Scientist: How does a small helical binder grip a site where exposed hydrophobic side chains sit among charges and loop backbone? The target is the probable chemoreceptor glutamine deamidase CheD from an unclassified Nitrospirota bacterium, and the binder has 79 residues.

Target: MSNSETLQEVYTGEVRSTRRATLVSNAIGSCIAVMMIDEFRQTGGIAHVMLPGSAERAQQDCPFRYAENAIEELIRQMKDLGSRQSDLVAVLAGGGNVLRRPDDTICSMNIGSVLAGLERRRVPVAASSLGGMQRRKVRLDLSTRRVFHTLGDGCEEVLWQAVL

Starting binder: MRVKFKDFMEVAQELKDSGNSEVYKEIKELVEEAEGDEDLYDDVFIYLYFKVKPSPDNEVVRDILIRLMELLDKVIDDR

Here is the predicted structure of the unmutated complex.
């Protein structure tokens, strides 16, 4: 249990990957946590996506806030750790309307942009926890290759587990 | 220099001062809710992003909302 593994938080607009750490993203509202796992190697990462589409020229200071840029960077990082793109799967969490705005298509645009970006890159979605009105937390545990999520004030639950 | 709650409210007050009281009420409520729950700053930023991007009409409101986003951006980046 306590095997000196570091817990690393992936904040909005960040992309991190690792072979050994536990990665978490907290306070996920309308953002999408894109968790990417290698089905065969012990590598994984999280992109904490804030906005749909791609960064335009004026927005290149924070490119990984945008779904297209973040997914591309996450795949690049996974490959740098030794993964092959064809071995990757994604697990998604987020897209909650936490501000409870009645005419809010933001969540559906974020979800749609992430799904389209993964489809274009042929990374299948193995599990998802999307939509609703509640905040989420996620935890990617590479030692067991499990993904956990917490919806609102609920208990942490297994969202996805790799076949060993 | 850290961005404080009063900095957000000073920019938001310009909406009221420019005669845009309905937008002011909406923004005031969002900023006040986020002050009590800093986990909402990202969601308010995203909401403002989509409110600004399709709006071609009121330049005064647009400029004020962009300035609010810039303040939120500083808080988000300072984490």
């Amino acid at each position: 249990m306590s095997n000196s593994e570091t817990l690393q938080e992936v904040y909005t607009g960040e992309v991190r990957s690792t072979r050994r750490a536990t990665l978490v993203s907290n306070a996920i509202g309308s953002c999408i946590a894109v968790m990417m796992i290698d089905e065969f190697r012990q590598t994984g990462g999280i992109a904490h996506v804030m906005l749909p589409g791609s960064a335009e020229r004026a927005q290149q200071d924070c490119p990984f806030r945008y779904a297209e840029n973040a997914i591309e960077e996450l795949i690049r990082q996974m490959k740098d750790l030794g993964s092959r793109q064809s071995d990757l799967v994604a697990v998604l969490a987020g897209g909650g309307n936490v501000l409870r705005r009645p005419d809010d298509t933001i969540c559906s645009m974020n979800i749609g942009s992430v799904l389209a970006g993964l489809e274009r890159r042929r990374v299948p979605v193995a599990a998802s926890s999307l939509g609703g009105m509640q905040r989420r937390k996620v935890r990617l545990d590479l030692s067991t290759r499990r993904v956990f999520h917490t919806l609102g004030d609920g208990c942490e639950e297994v969202l996805w587990q790799a076949v060993l | 220099m850290r961005v404080k709650f009063k900095d957000f409210m000073e920019v938001a007050q310009e909406l009221k001062d420019s005669g845009n009281s309905e937008v002011y009420k909406e923004i005031k409520e969002l900023v006040e809710e986020a002050e009590g729950d800093e986990d909402l700053y990202d969601d308010v930023f995203i909401y403002l992003y989509f409110k600004v991007k399709p709006s071609p009409d009121n330049e005064v409101v647009r400029d004020i909302l962009i300035r609010l986003m810039e303040l939120l951006d500083k808080v988000i980046d300072d984490r």

Colleague: All the structures and binding effects here come from computation, not measurement. The binder's helix 3 lies across the target's M50, L51, V98, L99 and I106, with helices 2 and 4 alongside. Acidic binder residues pair with the target's R65, R101 and R135.

Scientist: Could you tell me whether the first mutant, F45Y with P54E, is a weaker binder?

Colleague: It's predicted to be stronger, in fact, and becomes the baseline. In helix 3, Y45 keeps phenylalanine's contact with target M50, and its hydroxyl adds a hydrogen bond to target R65. That plausibly explains the gain, though the second swap could contribute. Position 54 makes no steady contact either way.

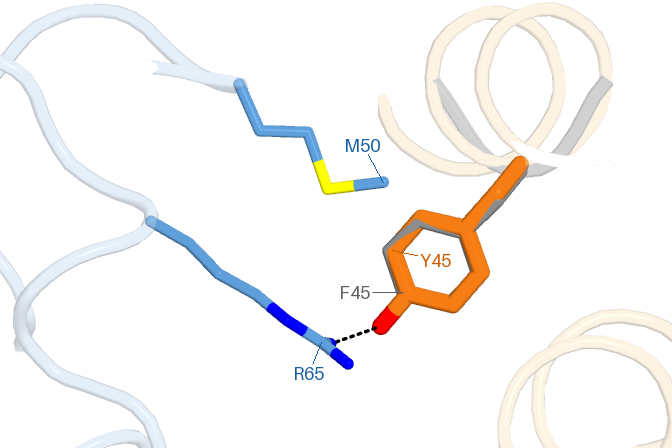
F45Y beside target M50 and R65, with the old side chain in gray, the new one in orange and target residues in blue. Only one of the repeated predictions is pictured each time, with dashes for its possible hydrogen bonds; the discussion ignores those that don't recur across predictions.

Scientist: Is binding gained or reduced with D37E, Y45L, I46L and K53H?

Colleague: Greatly reduced in the prediction, with no reliable bound arrangement. Leucine cannot make Y45's hydrogen bond, and the swaps also alter I46, which rests on target M50 and L51, and the loop residue D37, which pairs with target R135. I can't single out a cause.

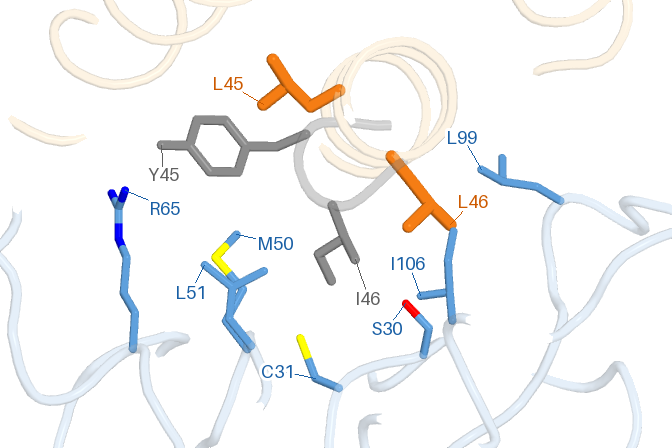
I46L and Y45L laid onto the earlier design's pose, near target M50, L51, R65 and I106.

Scientist: In which direction do L40Y and Y45I push binding?

Colleague: Downward, as modelled. I45 still touches target M50, but the hydrogen bond to R65 goes, as does binder D77's salt bridge to that arginine. The bulkier Y40, also in helix 3, keeps target L99 but trades V98 for R135. Either swap could be costly.

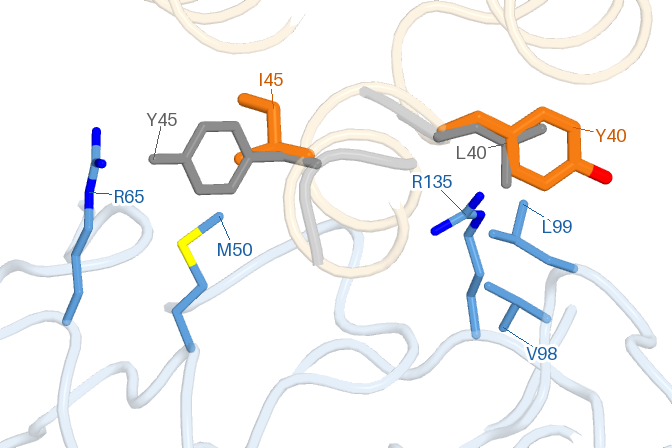
L40Y and Y45I with target M50, R65, V98, L99 and R135.

Scientist: Would D37E with Y49V weaken the binder?

Colleague: Yes, it's predicted to be weaker. E37 keeps the charge but loses the salt bridge to target R135, so length may matter in this loop. In helix 3, V49 still touches target L51, with much less surface than a ring offers. Binder L40 also loses target L99.

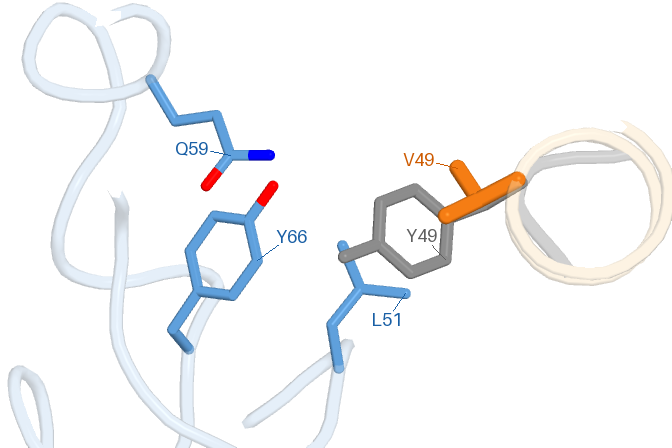
Y49V near target L51, Q59 and Y66.

Scientist: Do Y47Q and Y49M gain binding or reduce it?

Colleague: They reduce predicted binding. In helix 3, Y47 lies against target R101 and I106, whereas Q47 hydrogen-bonds to R101 and gives up I106. M49 retains target L51. New contacts form elsewhere, but helix 2 loses its E26 salt bridge to target R101 and its L30 contact with target L99. An added hydrogen bond evidently needn't make up for lost packing.

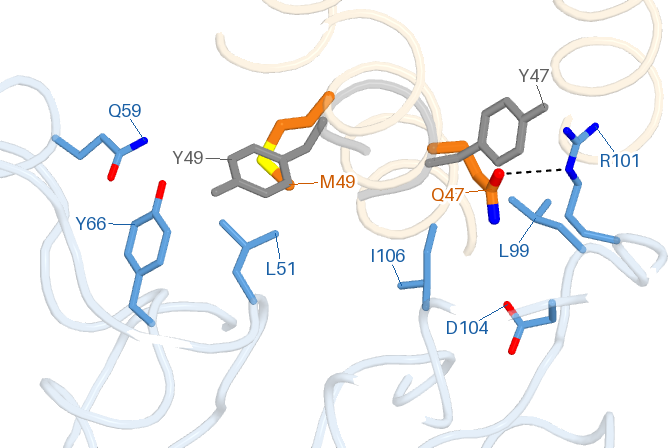
Y47Q and Y49M among target L51, Y66, R101 and I106.

Scientist: Which way does binding move with E33Q and Y49W?

Colleague: Upward in the model, and both swaps join the baseline. Tryptophan's broad ring reaches target P52 and Y66 as well as L51. In helix 2, E33 only grazes target L99, while Q33 rests against it and hydrogen-bonds to its backbone, helped perhaps by an amide's ability to donate. Binder D39 also gains a salt bridge to target R135.

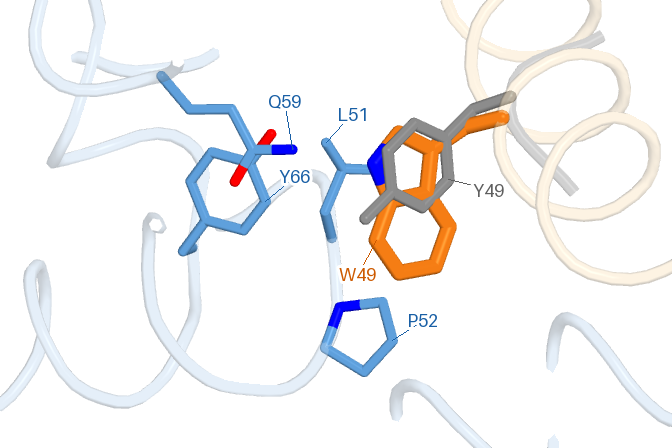
Y49W beside target L51, P52 and Y66.

Scientist: Might D39L with Y45D make a weaker binder?

Colleague: Yes, a much weaker one, by prediction. L39, in helix 3, touches target A27 and R135 but cannot form the salt bridge. The short D45 holds neither M50 nor R65 on the target. Binder D42 loses M50 too, and binder D77 loses R65, so the damage seems to spread.

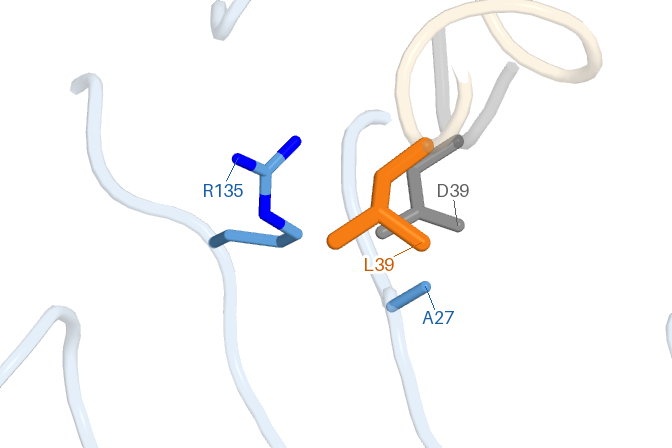
D39L next to target A27 and R135.

Scientist: Is anything gained or lost with E26N and Y47V?

Colleague: Predicted binding is about unchanged, so the baseline stays. E26 is only brushing target R101 by now, leaving little to lose. V47 keeps tyrosine's contacts with target R101 and I106, which suggests that a smaller hydrophobic side chain can serve there.

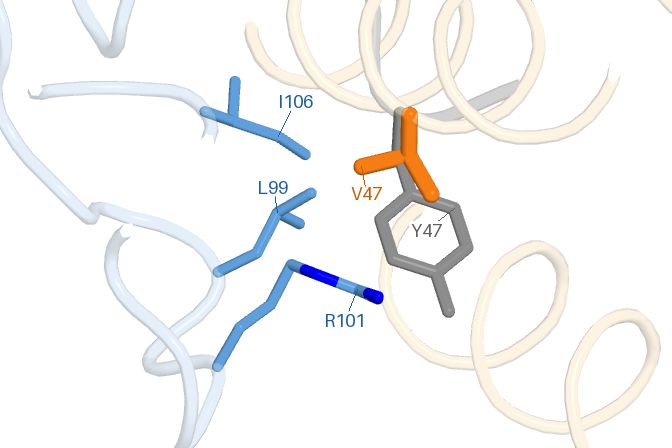
Y47V with target L99, R101 and I106.

Scientist: Where do Q33E, L40M, F50Q and D73Q take binding?

Colleague: Down, in the prediction. In helix 3, F50 rests on target P52, I106 and M109, and Q50 exchanges that for a hydrogen bond to the backbone of target D103. E33 loses target L99, and M40 loses target V98. In helix 4, Q73 has a hydrogen bond to target R65 in place of a salt bridge. With so many losses, no one swap can take the blame.

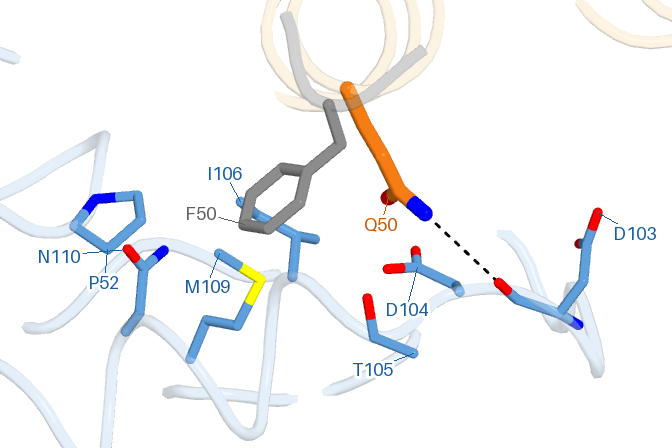
F50Q near target P52, D103, I106 and M109.

Scientist: Can you tell me if D43N with K53H weakens binding?

Colleague: It's predicted to, yes. Like D43, N43 hydrogen-bonds to target S30 and its backbone and lies against V98 and L99. Position 53, further along helix 3, loses only a glancing contact with target Q59. The contacts don't explain the drop. Losing the charge at 43 may matter, but that's an inference.

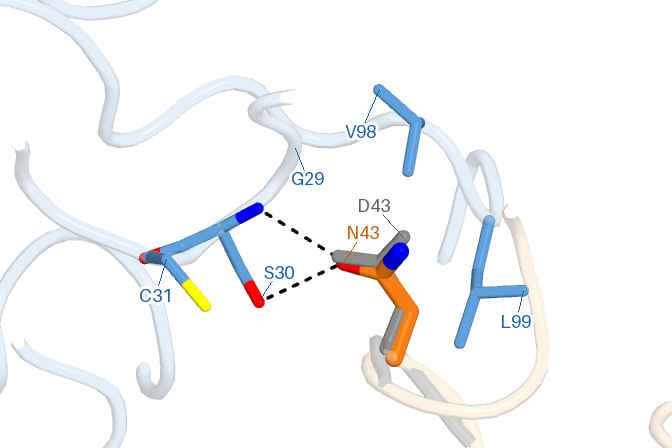
D43N beside target S30, V98 and L99.

Scientist: Is binding gained or reduced with Y45E and K53L?

Colleague: Sharply reduced, as computed. E45 touches target M50 and even forms a salt bridge with R65, while L53 makes no steady contact. But binder D77 loses R65 and binder D42 loses M50, just as with D45. I suspect the ring supports this patch in a way that an acid cannot.

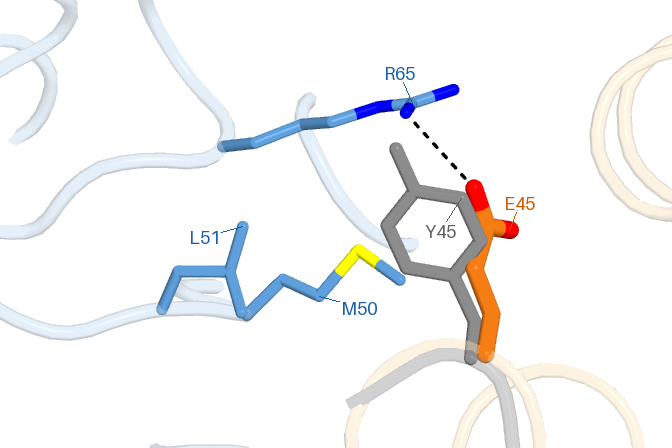
Y45E with target M50, L51 and R65.

Scientist: In which direction do V31A, Q33E, D63S and E70R push it?

Colleague: Nowhere much. Predicted binding stays put, and so does the baseline. Binder positions 31, 63 and 70 make no steady target contact before or after. E33 gives up the backbone hydrogen bond to target L99 at little apparent cost, which hints that W49 supplies more of the earlier gain than Q33.

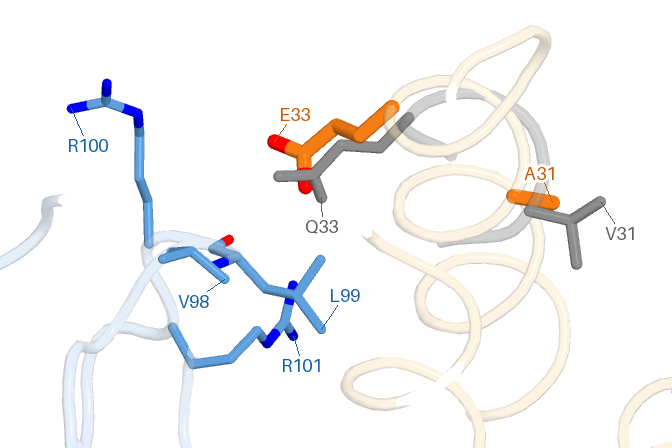
Q33E and V31A, with target V98, L99 and R101.

Scientist: Would D37Y, L40S, D42G and I46L leave a weaker binder?

Colleague: Yes, according to the model. Y37 loses the salt bridge to target R135, S40 loses target V98, and G42 has no side chain to hydrogen-bond with target T12. L46 keeps target L51 and shifts from M50 to I106 and N110. Binder D43 picks up R135, apparently without covering those losses.

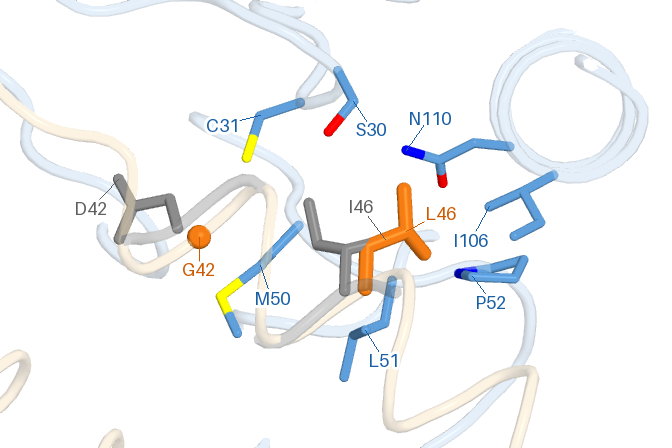
I46L and D42G near target S30, M50, L51, I106 and N110.

Scientist: Do we gain or lose with L30K, D37F, I46V and D73E?

Colleague: The predicted loss is large, and no dependable complex emerges. Lysine puts a charge where L30 meets target L99, and phenylalanine cannot pair with target R135. V46 shortens a packing side chain, while E73 lengthens a partner of target R65. Any of these might contribute.

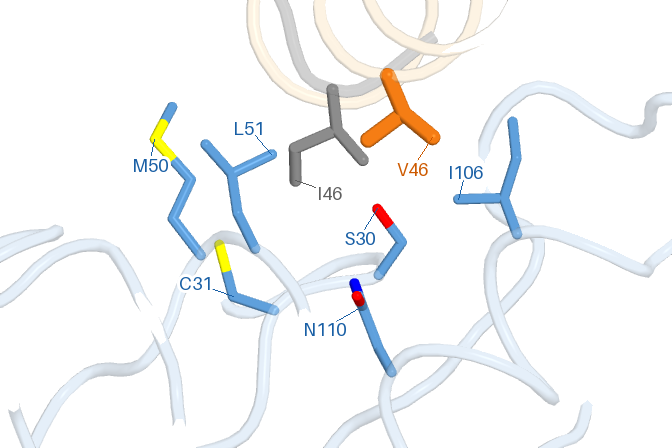
I46V laid onto the earlier design's pose, near target M50, L51 and I106.

Scientist: Which way do D43E and Y47F shift binding?

Colleague: Neither way appreciably in the prediction, so we keep the baseline. E43 preserves the hydrogen bonds to target S30 and the contacts with V98 and L99, and also touches G29. That fits the idea that an acid suits this position. F47 keeps target R101 but leaves I106, which binder I46 now touches.

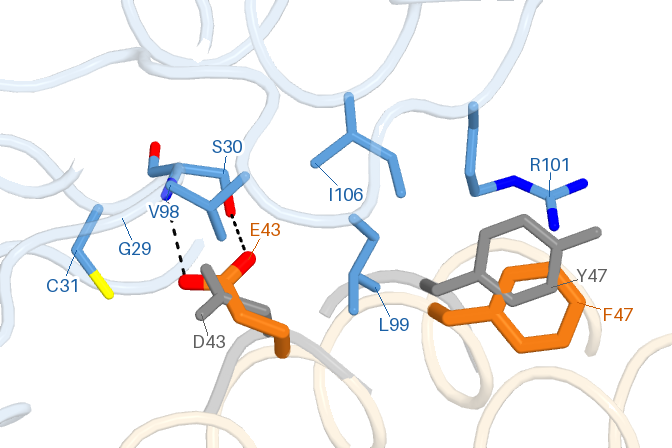
D43E and Y47F with target G29, S30, L99, R101 and I106.

Scientist: Might Q33Y, D43T, Y45D and W49H weaken the binder?

Colleague: Yes, severely by prediction, with no trustworthy placement on the target. Together they remove the amide at target L99, the acid at S30 and the ring at M50, and shrink the ring over L51, P52 and Y66. Their separate effects are unknown.

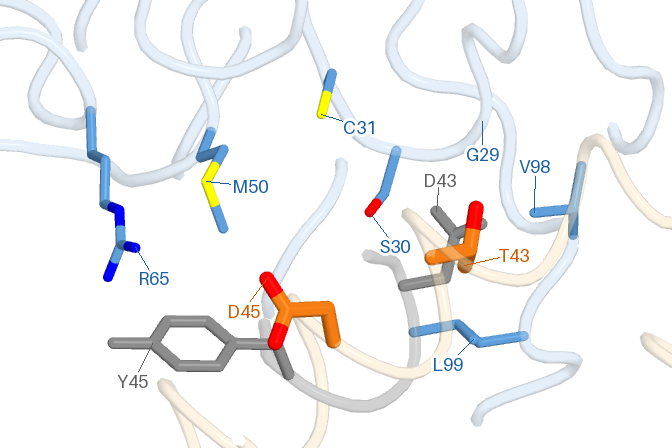
D43T and Y45D, shown with target S30, M50, R65 and V98.

Scientist: Is binding gained or reduced with S21D, L30V, I46A and F50Q?

Colleague: Gained, in the prediction, and all these swaps carry forward. Q50 now hydrogen-bonds to the backbone of target D103, T105 and I106, and to T105's side chain. A46 leaves target M50 and L51 for I106. V30 moves from target L99 to R101, which also gains a salt bridge from binder E29. D21 makes no steady contact. F50Q appears in an earlier weaker mutant too, so its value may depend on its neighbours. Perhaps the small A46 lets the helix settle closer, though no mutant isolates that.

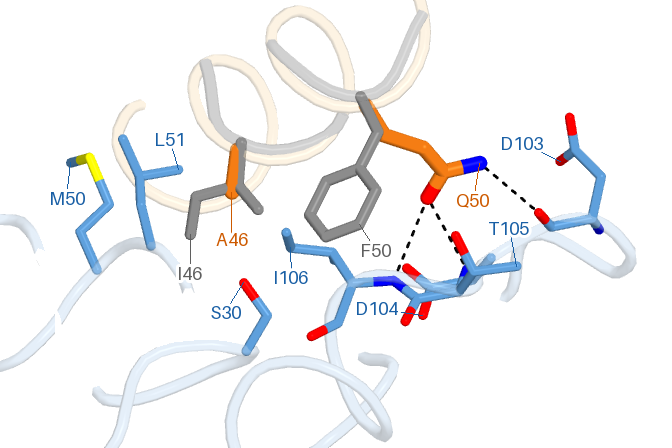
F50Q and I46A among target M50, L51, D103, T105 and I106.

Scientist: Which design comes out best overall?

Colleague: That last mutant. It is predicted to bind far better than the start, with a confidently modelled interface, and carries S21D, L30V, E33Q, F45Y, I46A, Y49W, F50Q and P54E.

Final binder: MRVKFKDFMEVAQELKDSGNDEVYKEIKEVVEQAEGDEDLYDDVYAYLWQKVKESPDNEVVRDILIRLMELLDKVIDDR

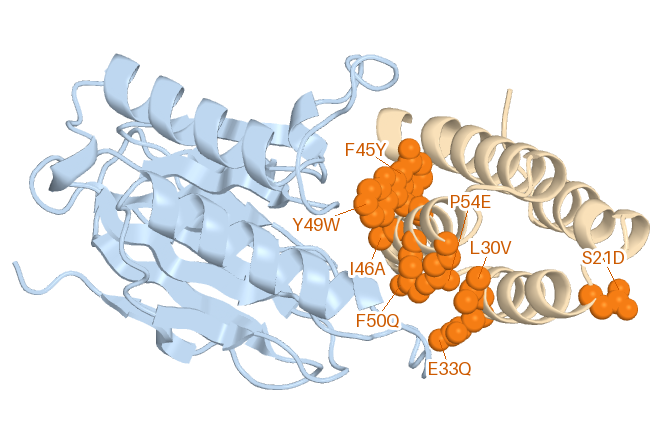
The whole final complex, with the target in pale blue, the binder in pale orange and side chains that differ from the start as orange spheres.

Scientist: So what does this target want from a binder?

Colleague: The predictions favor an interface carried by helix 3. They favor tyrosine at 45, against target M50 and R65, and tryptophan at 49, which finally covers target L51, P52, Y66, I106 and M109. Position 43 suits an acid facing target S30, and position 40 suits leucine beside target L99. Glutamine at 50, in company with alanine at 46, can engage the target backbone from D103 to I106. Position 47 accepts hydrophobic side chains of different sizes.

Around that core, the models favor keeping the binder's aspartates: 37 and 39 for target R135, 42 for target T12, and 73 and 77 for target R65. They argue against acidic or aliphatic replacements at 45, smaller side chains at 49, and removing the charge at 43 or the aspartate at 37. Every mutant combines swaps, so these preferences are inferences from the overall pattern.